# Editing a minibinder against Culicoides CSON014539

The target is the CSON014539 protein from Culicoides.

Target sequence: MKSFIVALTLVLAVTASPSSPPKVEFAQVIGNCAETTGVSPEIIAKVKGHDLSFDDPKGKCFEKCMCSNLGLCDSEFKLNREKFSRHPDLAEKVAEFLPQCNELKSENDCETVHMRFKCIFEKVPEIVELKALGPPQTAD

Starting binder: SSDFFTKEERKKMDEMYDEFEKKWKEAKANGASEEELEEIYKEYVDAAQDYTMYVFIYGSAGQ

Predicted starting complex, target first:
Amino acid sequence: MKSFIVALTLVLAVTASPSSPPKVEFAQVIGNCAETTGVSPEIIAKVKGHDLSFDDPKGKCFEKCMCSNLGLCDSEFKLNREKFSRHPDLAEKVAEFLPQCNELKSENDCETVHMRFKCIFEKVPEIVELKALGPPQTAD
Amino acid sequence: SSDFFTKEERKKMDEMYDEFEKKWKEAKANGASEEELEEIYKEYVDAAQDYTMYVFIYGSAGQ
């Protein structure tokens, strides 16, 4: 279990073969979310593939954990329009549908996040088509 | 499989770290302040988070 190290570790620069700051390991964020929620690898694969038809509460809470830790949603779990609009071919459709999806709400936050993700991926199925193109060249 | 990132995605993340490490070491060798070094690291952290968000939003086809 390793936390992200944001601060520079300058004290170790000379005698411990001074190292640059540590590599950011977002694989650990994913692993921590999987451990915290207890979600199965099968459901994780479904989430990455945008197959959100599952009912498993652990998978829904995994989505919430990822949304929060990656900055994809705010403190009210509304999906960030800018993040979903980074690919220019999707921007108009995201602007049309994401506000509607962000109005969905359920009794608990895991379900709310799941509903919103399911909504936007169903309303803008072109997201799957653009995976093959990769990130835009100017994505910063 | 527990691997969220593909081989290509992990390679890209490694390249981002390598670019950061080169820039950070050069700046340190040229006398950059602690504040300047922290800014270089933050730029890398932000870029890595942005890339991970892209992977999560767009996913891998057929997963």
């Amino acid at each position: 279990m390793k936390s992200f190290i944001v601060a520079l570790t300058l004290v170790l620069a000379v005698t411990a073969s001074p190292s640059s700051p540590p590599k950011v390991e977002f694989a650990q964020v994913i692993g921590n979310c999987a451990e915290t929620t207890g979600v199965s690898p099968e459901i994780i694969a479904k989430v990455k593939g945008h197959d959100l038809s599952f009912d498993d509460p652990k998978g829904k809470c995994f989505e919430k954990c990822m949304c929060s830790n990656l900055g994809l949603c705010d403190s009210e779990f509304k999906l960030n329009r800018e993040k979903f609009s980074r690919h220019p071919d999707l921007a108009e459709k995201v602007a049309e549908f994401l506000p509607q999806c962000n109005e969905l709400k359920s009794e608990n936050d895991c379900e709310t996040v799941h509903m919103r993700f399911k909504c936007i991926f169903e309303k803008v199925p072109e997201i799957v088509e653009l995976k093959a193109l990769g990130p835009p060249q100017t994505a910063d | 499989s527990s691997d969220f990132f593909t081989k290509e995605e992990r390679k890209k993340m490694d390249e981002m770290y390598d670019e950061f490490e080169k820039k950070w070491k050069e700046a340190k060798a040229n006398g950059a302040s602690e504040e300047e070094l922290e800014e270089i690291y933050k730029e890398y952290v932000d870029a890595a988070q942005d890339y991970t968000m892209y992977v999560f939003i767009y996913g891998s086809a057929g997963q």

All structures and binding effects here are model predictions, so experiments might show something different.

## Round 1

Here is the prediction for Met13Leu/Trp24Tyr/Thr52Met/Tyr54Phe: binding is flat. In the binder's first helix, Leu13 still rests on target Phe26, and Tyr24 on target Ser20 and Pro21. In the second helix, Met52 keeps target Phe26 but loses Leu70. Binder Phe54, lacking a hydroxyl, gives up a hydrogen bond to the backbone of target Gly134, along with its packing. These losses seem either cheap or offset. The starting design remains the parent, the design that receives the next edits.

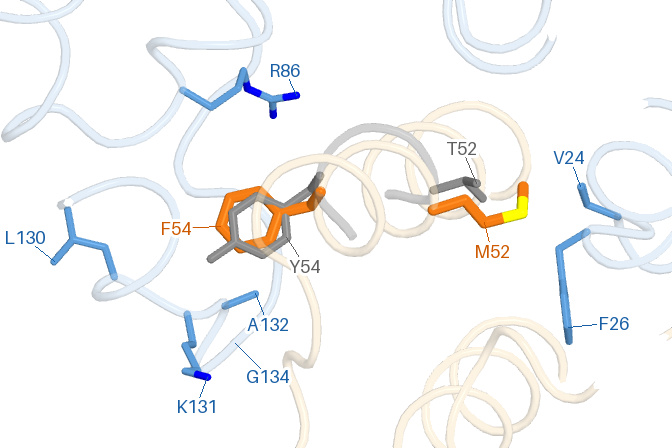
Tyr54Phe and Thr52Met with target Phe26, Arg86 and Gly134, showing old side chains in gray, new ones in orange and target residues in blue. Only one of the repeated predictions is pictured each time, with dashes for its possible hydrogen bonds; only those that persist from model to model count as bonds in the text.

## Round 2

Under Lys25Asp/Glu38Ala/Tyr54Phe/Ile57Gln, predicted affinity holds steady. Binder positions 25 and 38 have little contact to lose, and this time Phe54 stays against target Gly134 and Pro135. Binder Gln57 releases target Lys83 and Phe84 but retains the hydrogen bond to His50, which uses the binder's backbone and so need not depend on the side chain. The parent stays.

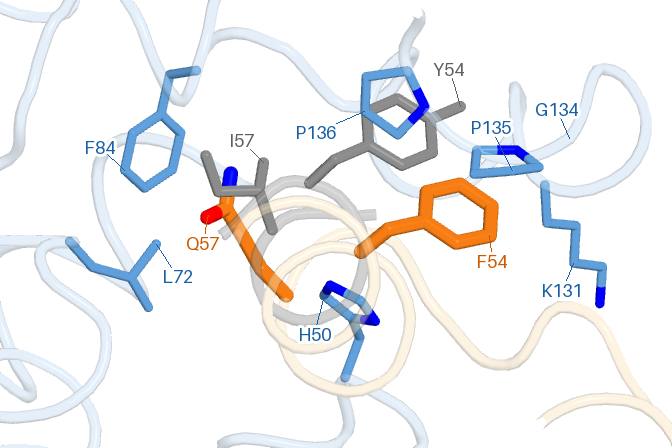
Ile57Gln and Tyr54Phe with target His50, Leu72, Phe84 and Pro135.

## Round 3

Ser2Phe on the target: a probable wash, as modelled. In the binder's opening loop, serine has no lasting partner, whereas phenylalanine reaches target Pro41 and Ile44. An aromatic ring suits those nonpolar side chains, yet the added contact brings no clear benefit here, and the edit is set aside.

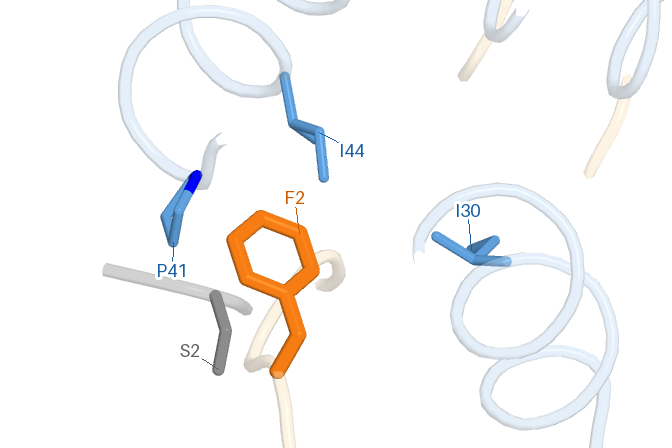
Ser2Phe with target Ile30, Pro41 and Ile44.

## Round 4

The prediction for Tyr58Phe/Ser60Ile is that binding goes up. Binder Tyr58, at the end of the second helix, hydrogen-bonds to the backbone of target His87. With phenylalanine, the ring instead sits among target Phe84, Phe121 and Ile127 in a shifted pose. In the binder's tail, position 60 trades a hydrogen bond to target Lys48 for contact with Val128.

Both edits exchange polar interactions for hydrophobic ones, which may explain the gain, though neither is tested alone. This design becomes the parent.

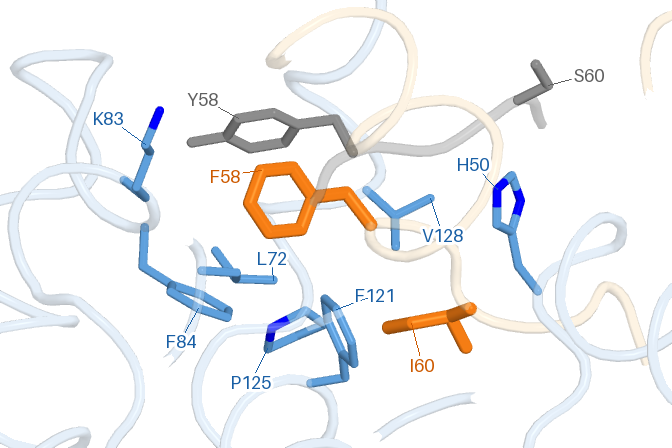
Tyr58Phe and Ser60Ile with target Phe84, Phe121 and Val128.

## Round 5

Under Phe58Leu/Gly59Lys, computed affinity goes down. Binder Leu58 leaves target Phe84, Phe121 and Ile127 for Val128 and Lys131, while binder Lys59 lies against target Lys48 and the pose moves. Losing aromatic packing and bringing like charges together are both plausible costs. Neither edit is kept.

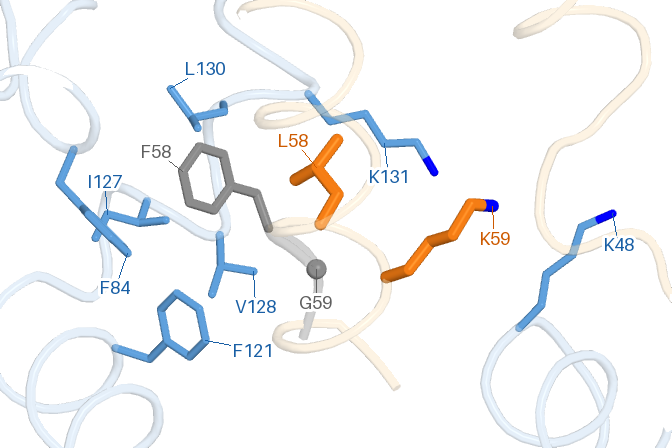
Phe58Leu and Gly59Lys with target Lys48, Phe84, Phe121 and Lys131.

## Round 6

Thr52Ile/Val55Ile/Ile60Ser on the target: a predicted impairment. Binder Ile52 meets target Phe26 and Leu70 just as threonine does, and position 55 loses only a glancing touch on target Lys48. Restoring serine at binder position 60 removes the contact with target Val128. That loss could matter, but the whole binder also shifts, obscuring the cause. The parent is unchanged.

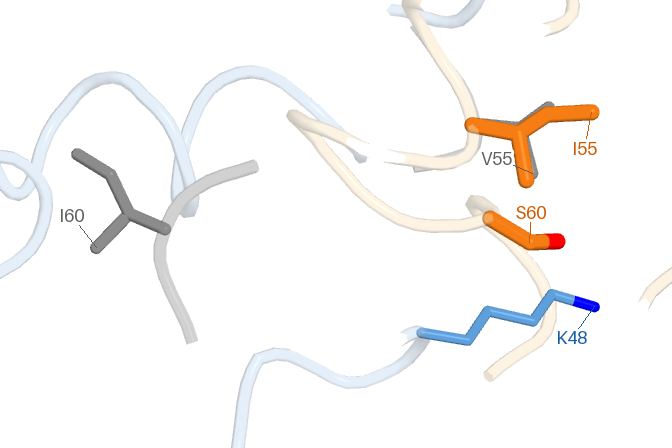
Ile60Ser and Val55Ile with target Lys48, the old binder overlaid on the new pose.

## Round 7

Here is the prediction for Tyr41Ala/Gln49Asn: binding is down. In the second helix, binder Tyr41 leans on target Pro21 and hydrogen-bonds to the backbone of Pro22; alanine does neither. Binder Gln49 reaches target Phe26 and Leu70, but the shorter asparagine only grazes Leu70. Lost reach at either site could be responsible, and both edits are dropped.

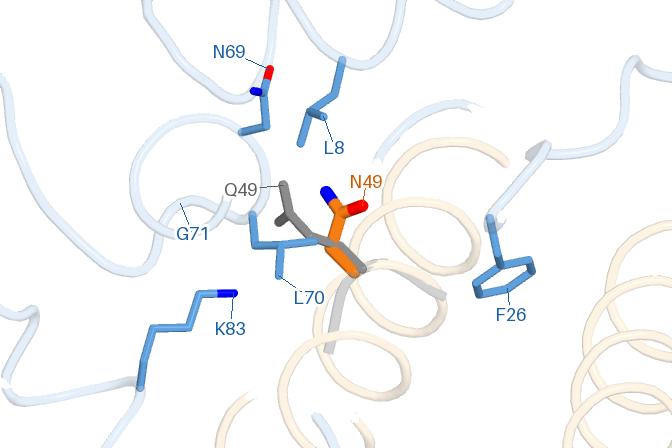
Gln49Asn with target Phe26, Asn69 and Leu70.

## Round 8

With Ala61Glu, affinity is expected to hold steady. The alanine in the binder's tail has no stable partner, and glutamate merely brushes target Lys131. The charges are complementary, but no salt bridge forms, perhaps because the tail is mobile. The parent keeps alanine.

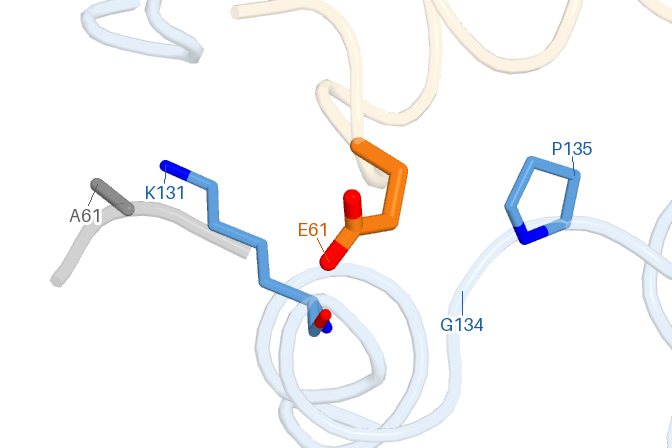
Ala61Glu with target Lys131, Gly134 and Pro135, the old binder overlaid on the new pose.

## Round 9

Tyr17Leu/Phe20Val/Tyr54Trp/Ala61Tyr on the target: a large predicted impairment. The variant cannot be placed reliably, so only the parent's contacts offer clues. There, binder Tyr17 hydrogen-bonds to target Ser20 and the Pro21 backbone, while binder Phe20 covers that proline. The edits remove both rings and add bulk at binder position 54, beside target Pro135, and in the tail. The cause is unresolved, and the parent stays.

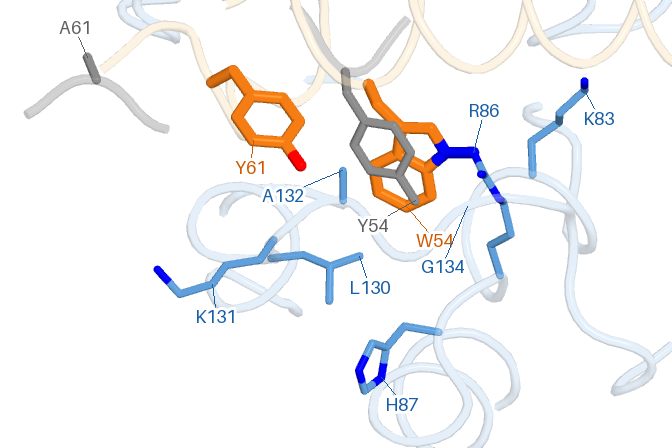
Tyr54Trp and Ala61Tyr with target Arg86, His87 and Lys131.

## Round 10

For Tyr41Arg/Thr52Ala/Phe56Leu/Phe58Tyr, the computed call is that binding falls sharply. No trustworthy pose emerges. In the parent, these binder positions touch target Pro21, Phe26, Met66 and Phe84 respectively, among others. Disturbing such widely spread contacts at once may leave too little to hold the binder in place. All are discarded.

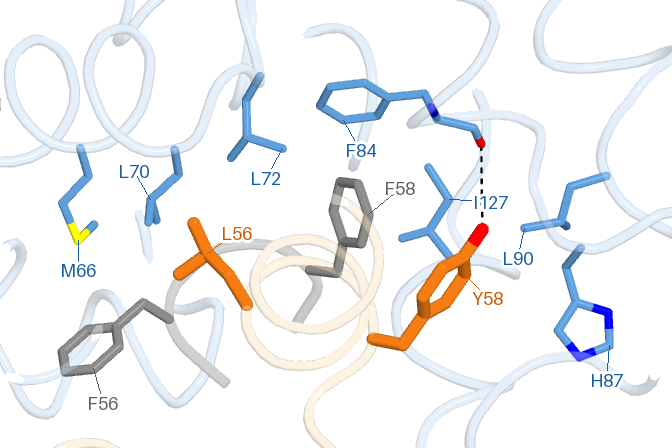
Phe58Tyr and Phe56Leu with target Met66, Leu72, Phe84 and His87.

## Round 11

Under Ala48Trp/Val55Glu/Ile60Trp/Ala61Gly, predicted affinity drops steeply. The new pose is too uncertain to read. Binder Ala48 normally fits against target Phe26, and Ile60 against target Val128, so tryptophan may crowd either site. Binder Glu55 also adds a charge where valine skims target Lys48. The parent is retained.

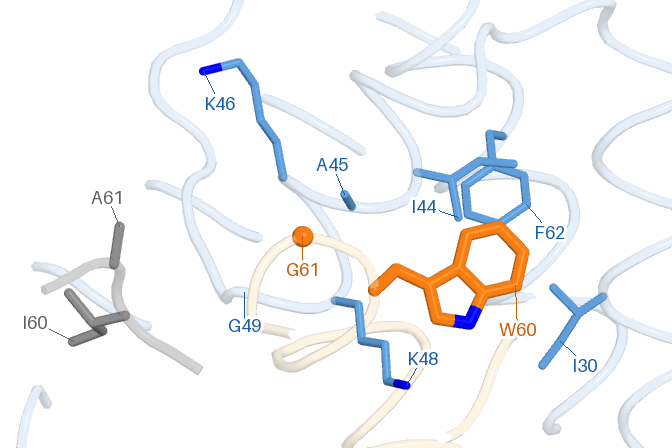
Ile60Trp and Ala61Gly with target Ile44, Lys48 and Phe62, the variant overlaid on the earlier design's pose.

## Round 12

Ala48Tyr/Tyr51Ile on the target: a severe impairment, as modelled. Again there is no dependable pose. A second large ring at binder position 48 accompanies a second large drop, suggesting little room beside target Phe26. However, binder Tyr51, which rests on target Pro136, is replaced too, so crowding remains an inference. Neither edit carries forward.

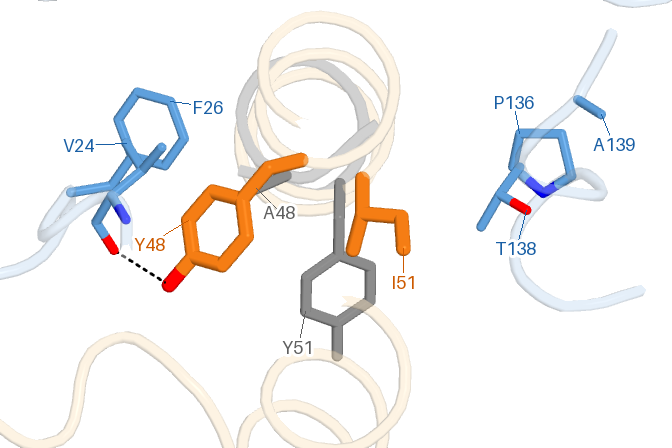
Ala48Tyr and Tyr51Ile with target Val24, Phe26 and Pro136.

## Round 13

Here is the prediction for Ser2Phe/Thr52Val: binding is up. Binder Phe2 gains contact with target Ile44. Binder Val52 keeps threonine's branched shape and its contacts with target Phe26 and Leu70, but offers those nonpolar residues a methyl in place of a hydroxyl.

Ser2Phe alone is neutral in round 3, which hints at a role for valine, although that parent differs. The larger methionine and isoleucine at 52 appear only in combinations that bring no gain. Both edits enter the parent.

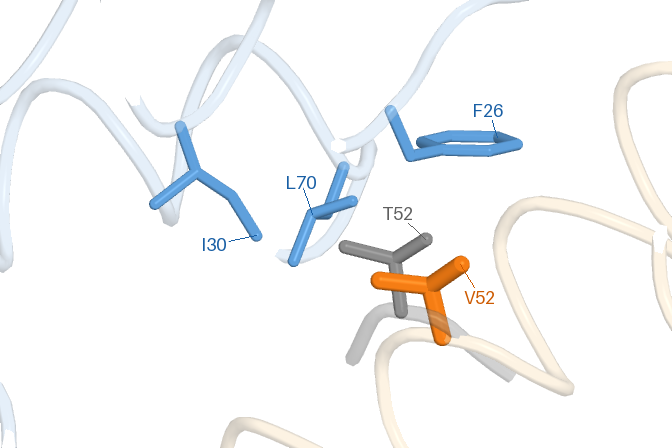
Thr52Val with target Phe26, Ile30 and Leu70.

## Round 14

Under Tyr54Asp, modelled affinity goes up. Binder Tyr54 lies against target Pro135 and Pro136, whereas aspartate forms a salt bridge with target Arg86. The pose adjusts: binder Phe4 gains target Lys48 and Met66, and binder Glu9 loses its salt bridge to Lys48. This lone edit earns the credit, probably through charge pairing and the accompanying repositioning, and it joins the parent.

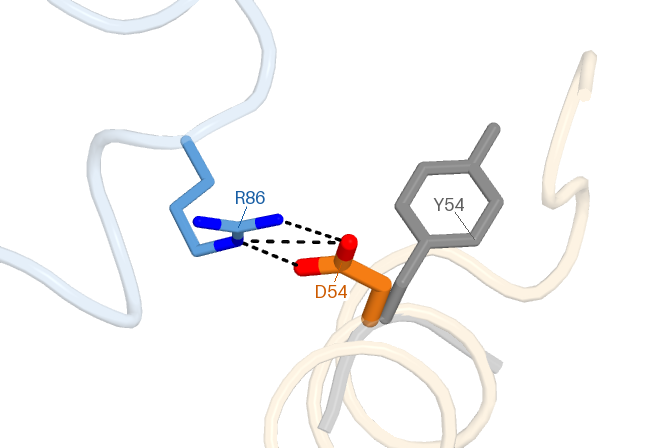
Tyr54Asp with target Arg86, the old binder overlaid on the new pose.

## Round 15

Lys22Ala/Met53Ala/Phe56Val on the target: a predicted improvement. Binder position 22 has no lasting contact either way. Binder Ala53 retains only target Lys83. Binder Val56 keeps target Leu72 and its backbone hydrogen bond to His50, while giving up target Val47, Met66 and Phe117. Reduced contact does not explain a gain, though smaller side chains might let the helix seat more easily. All three edits are kept.

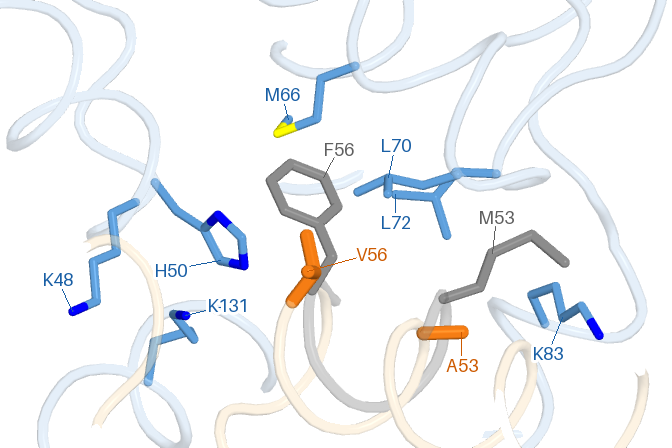
Phe56Val and Met53Ala with target His50, Met66, Leu72 and Lys83.

## Round 16

The computed call for Asp3Glu/Arg10Gln/Met13Leu/Phe20Ala is that binding rises. Binder positions 3 and 10 remain at the fringe, near target Lys48 and Ala27, and Leu13 preserves contact with target Phe26. Binder Ala20 lets go of target Pro21, but binder Tyr17 and Glu21 now close against that proline, although Tyr17 loses its hydrogen bond to target Ser20. Removing the ring may permit this repacking, but no edit is isolated. The set becomes the parent.

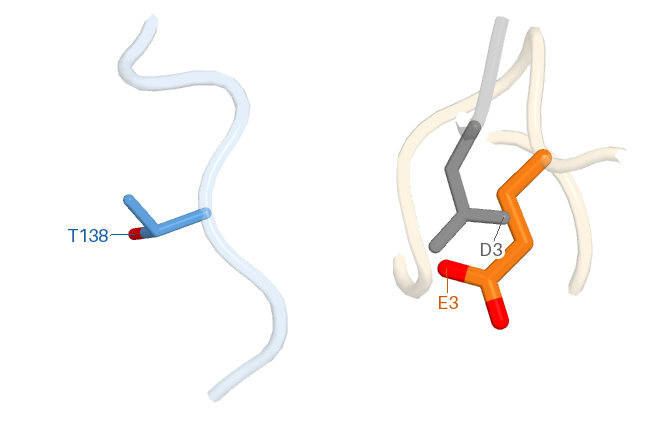
Asp3Glu with target Thr138.

## Round 17

Under Trp24Leu, predicted affinity goes down. Binder Trp24 spans target Pro18, Ser19, Ser20 and Pro21, while leucine reaches only Pro21. A broad, flat ring seems to suit this proline-rich loop, consistent with tyrosine being tolerated in round 1. The parent keeps tryptophan.

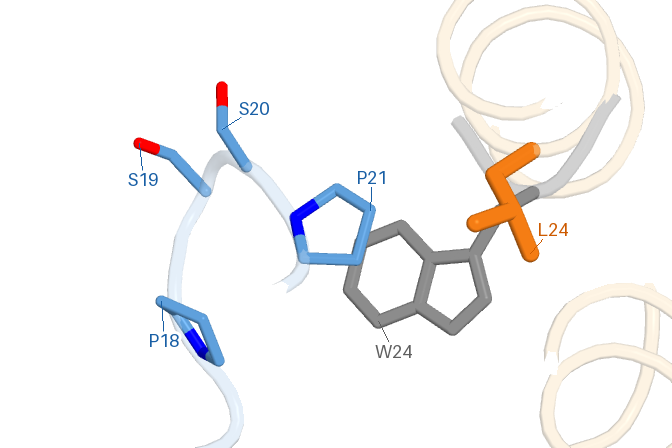
Trp24Leu with target Pro18, Ser19, Ser20 and Pro21.

## Round 18

Asp14Tyr/Tyr17Gln/Glu21Asp/Trp24Tyr on the target: an expected impairment. Along the binder's first helix, position 14 loses its salt bridge to target Lys23, position 17 its hydrogen bond to the target Pro21 backbone, and position 21 its hydrogen bond to target Ser20. Binder Tyr24 still covers part of the loop. The lost polar interactions are a plausible cause, and the parent stands.

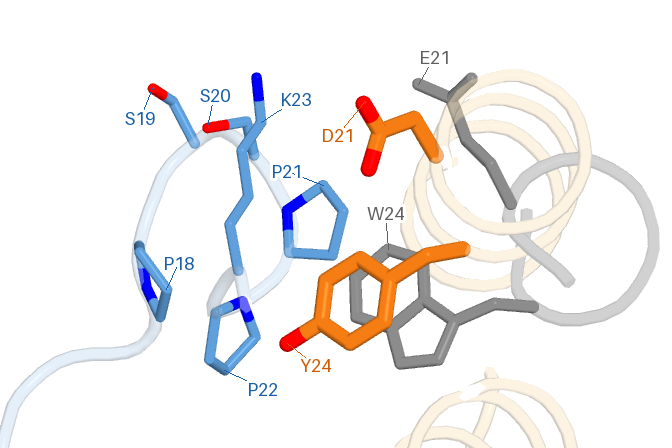
Trp24Tyr and Glu21Asp with the target loop from Pro18 to Lys23.

## What this target wants from a binder

The best design comes from round 16 and is predicted to bind far better than the start, with a confidently modelled interface. It carries Ser2Phe/Asp3Glu/Arg10Gln/Met13Leu/Phe20Ala/Lys22Ala/Thr52Val/Met53Ala/Tyr54Asp/Phe56Val/Tyr58Phe/Ser60Ile.

Final sequence: SFEFFTKEEQKKLDEMYDEAEAKWKEAKANGASEEELEEIYKEYVDAAQDYVADVVIFGIAGQ

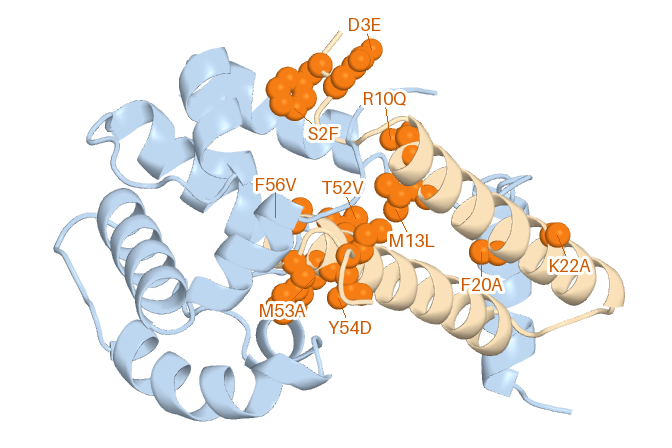
The final complex, with the target pale blue, the binder pale orange and side chains that differ from the start as orange spheres.

Along the target's proline-rich loop, the predictions favor binder aromatics Tyr17, Trp24 and Tyr41, supported by Asp14 and Glu21 as polar partners for target Lys23 and Ser20. Around target Phe26, Ile30, Ile44 and Leu70, they favor nonpolar binder residues: phenylalanines at 2, 4 and 5, leucine or methionine at 13, a small alanine at 48 and valine at 52.

Toward the end of the second helix, they favor aspartate at binder position 54 facing target Arg86, and phenylalanine at 58 against target Phe84 and Ile127. Smaller side chains suffice at binder positions 53 and 56, and the backbone around 56 bonds to target His50 and Lys131.

The clearest thing to avoid is replacing the binder's ring at 24 with leucine. With less certainty, because the edits come in groups, the predictions also disfavor bulky rings at 48, leucine at 58, and removing Tyr17 or Tyr41.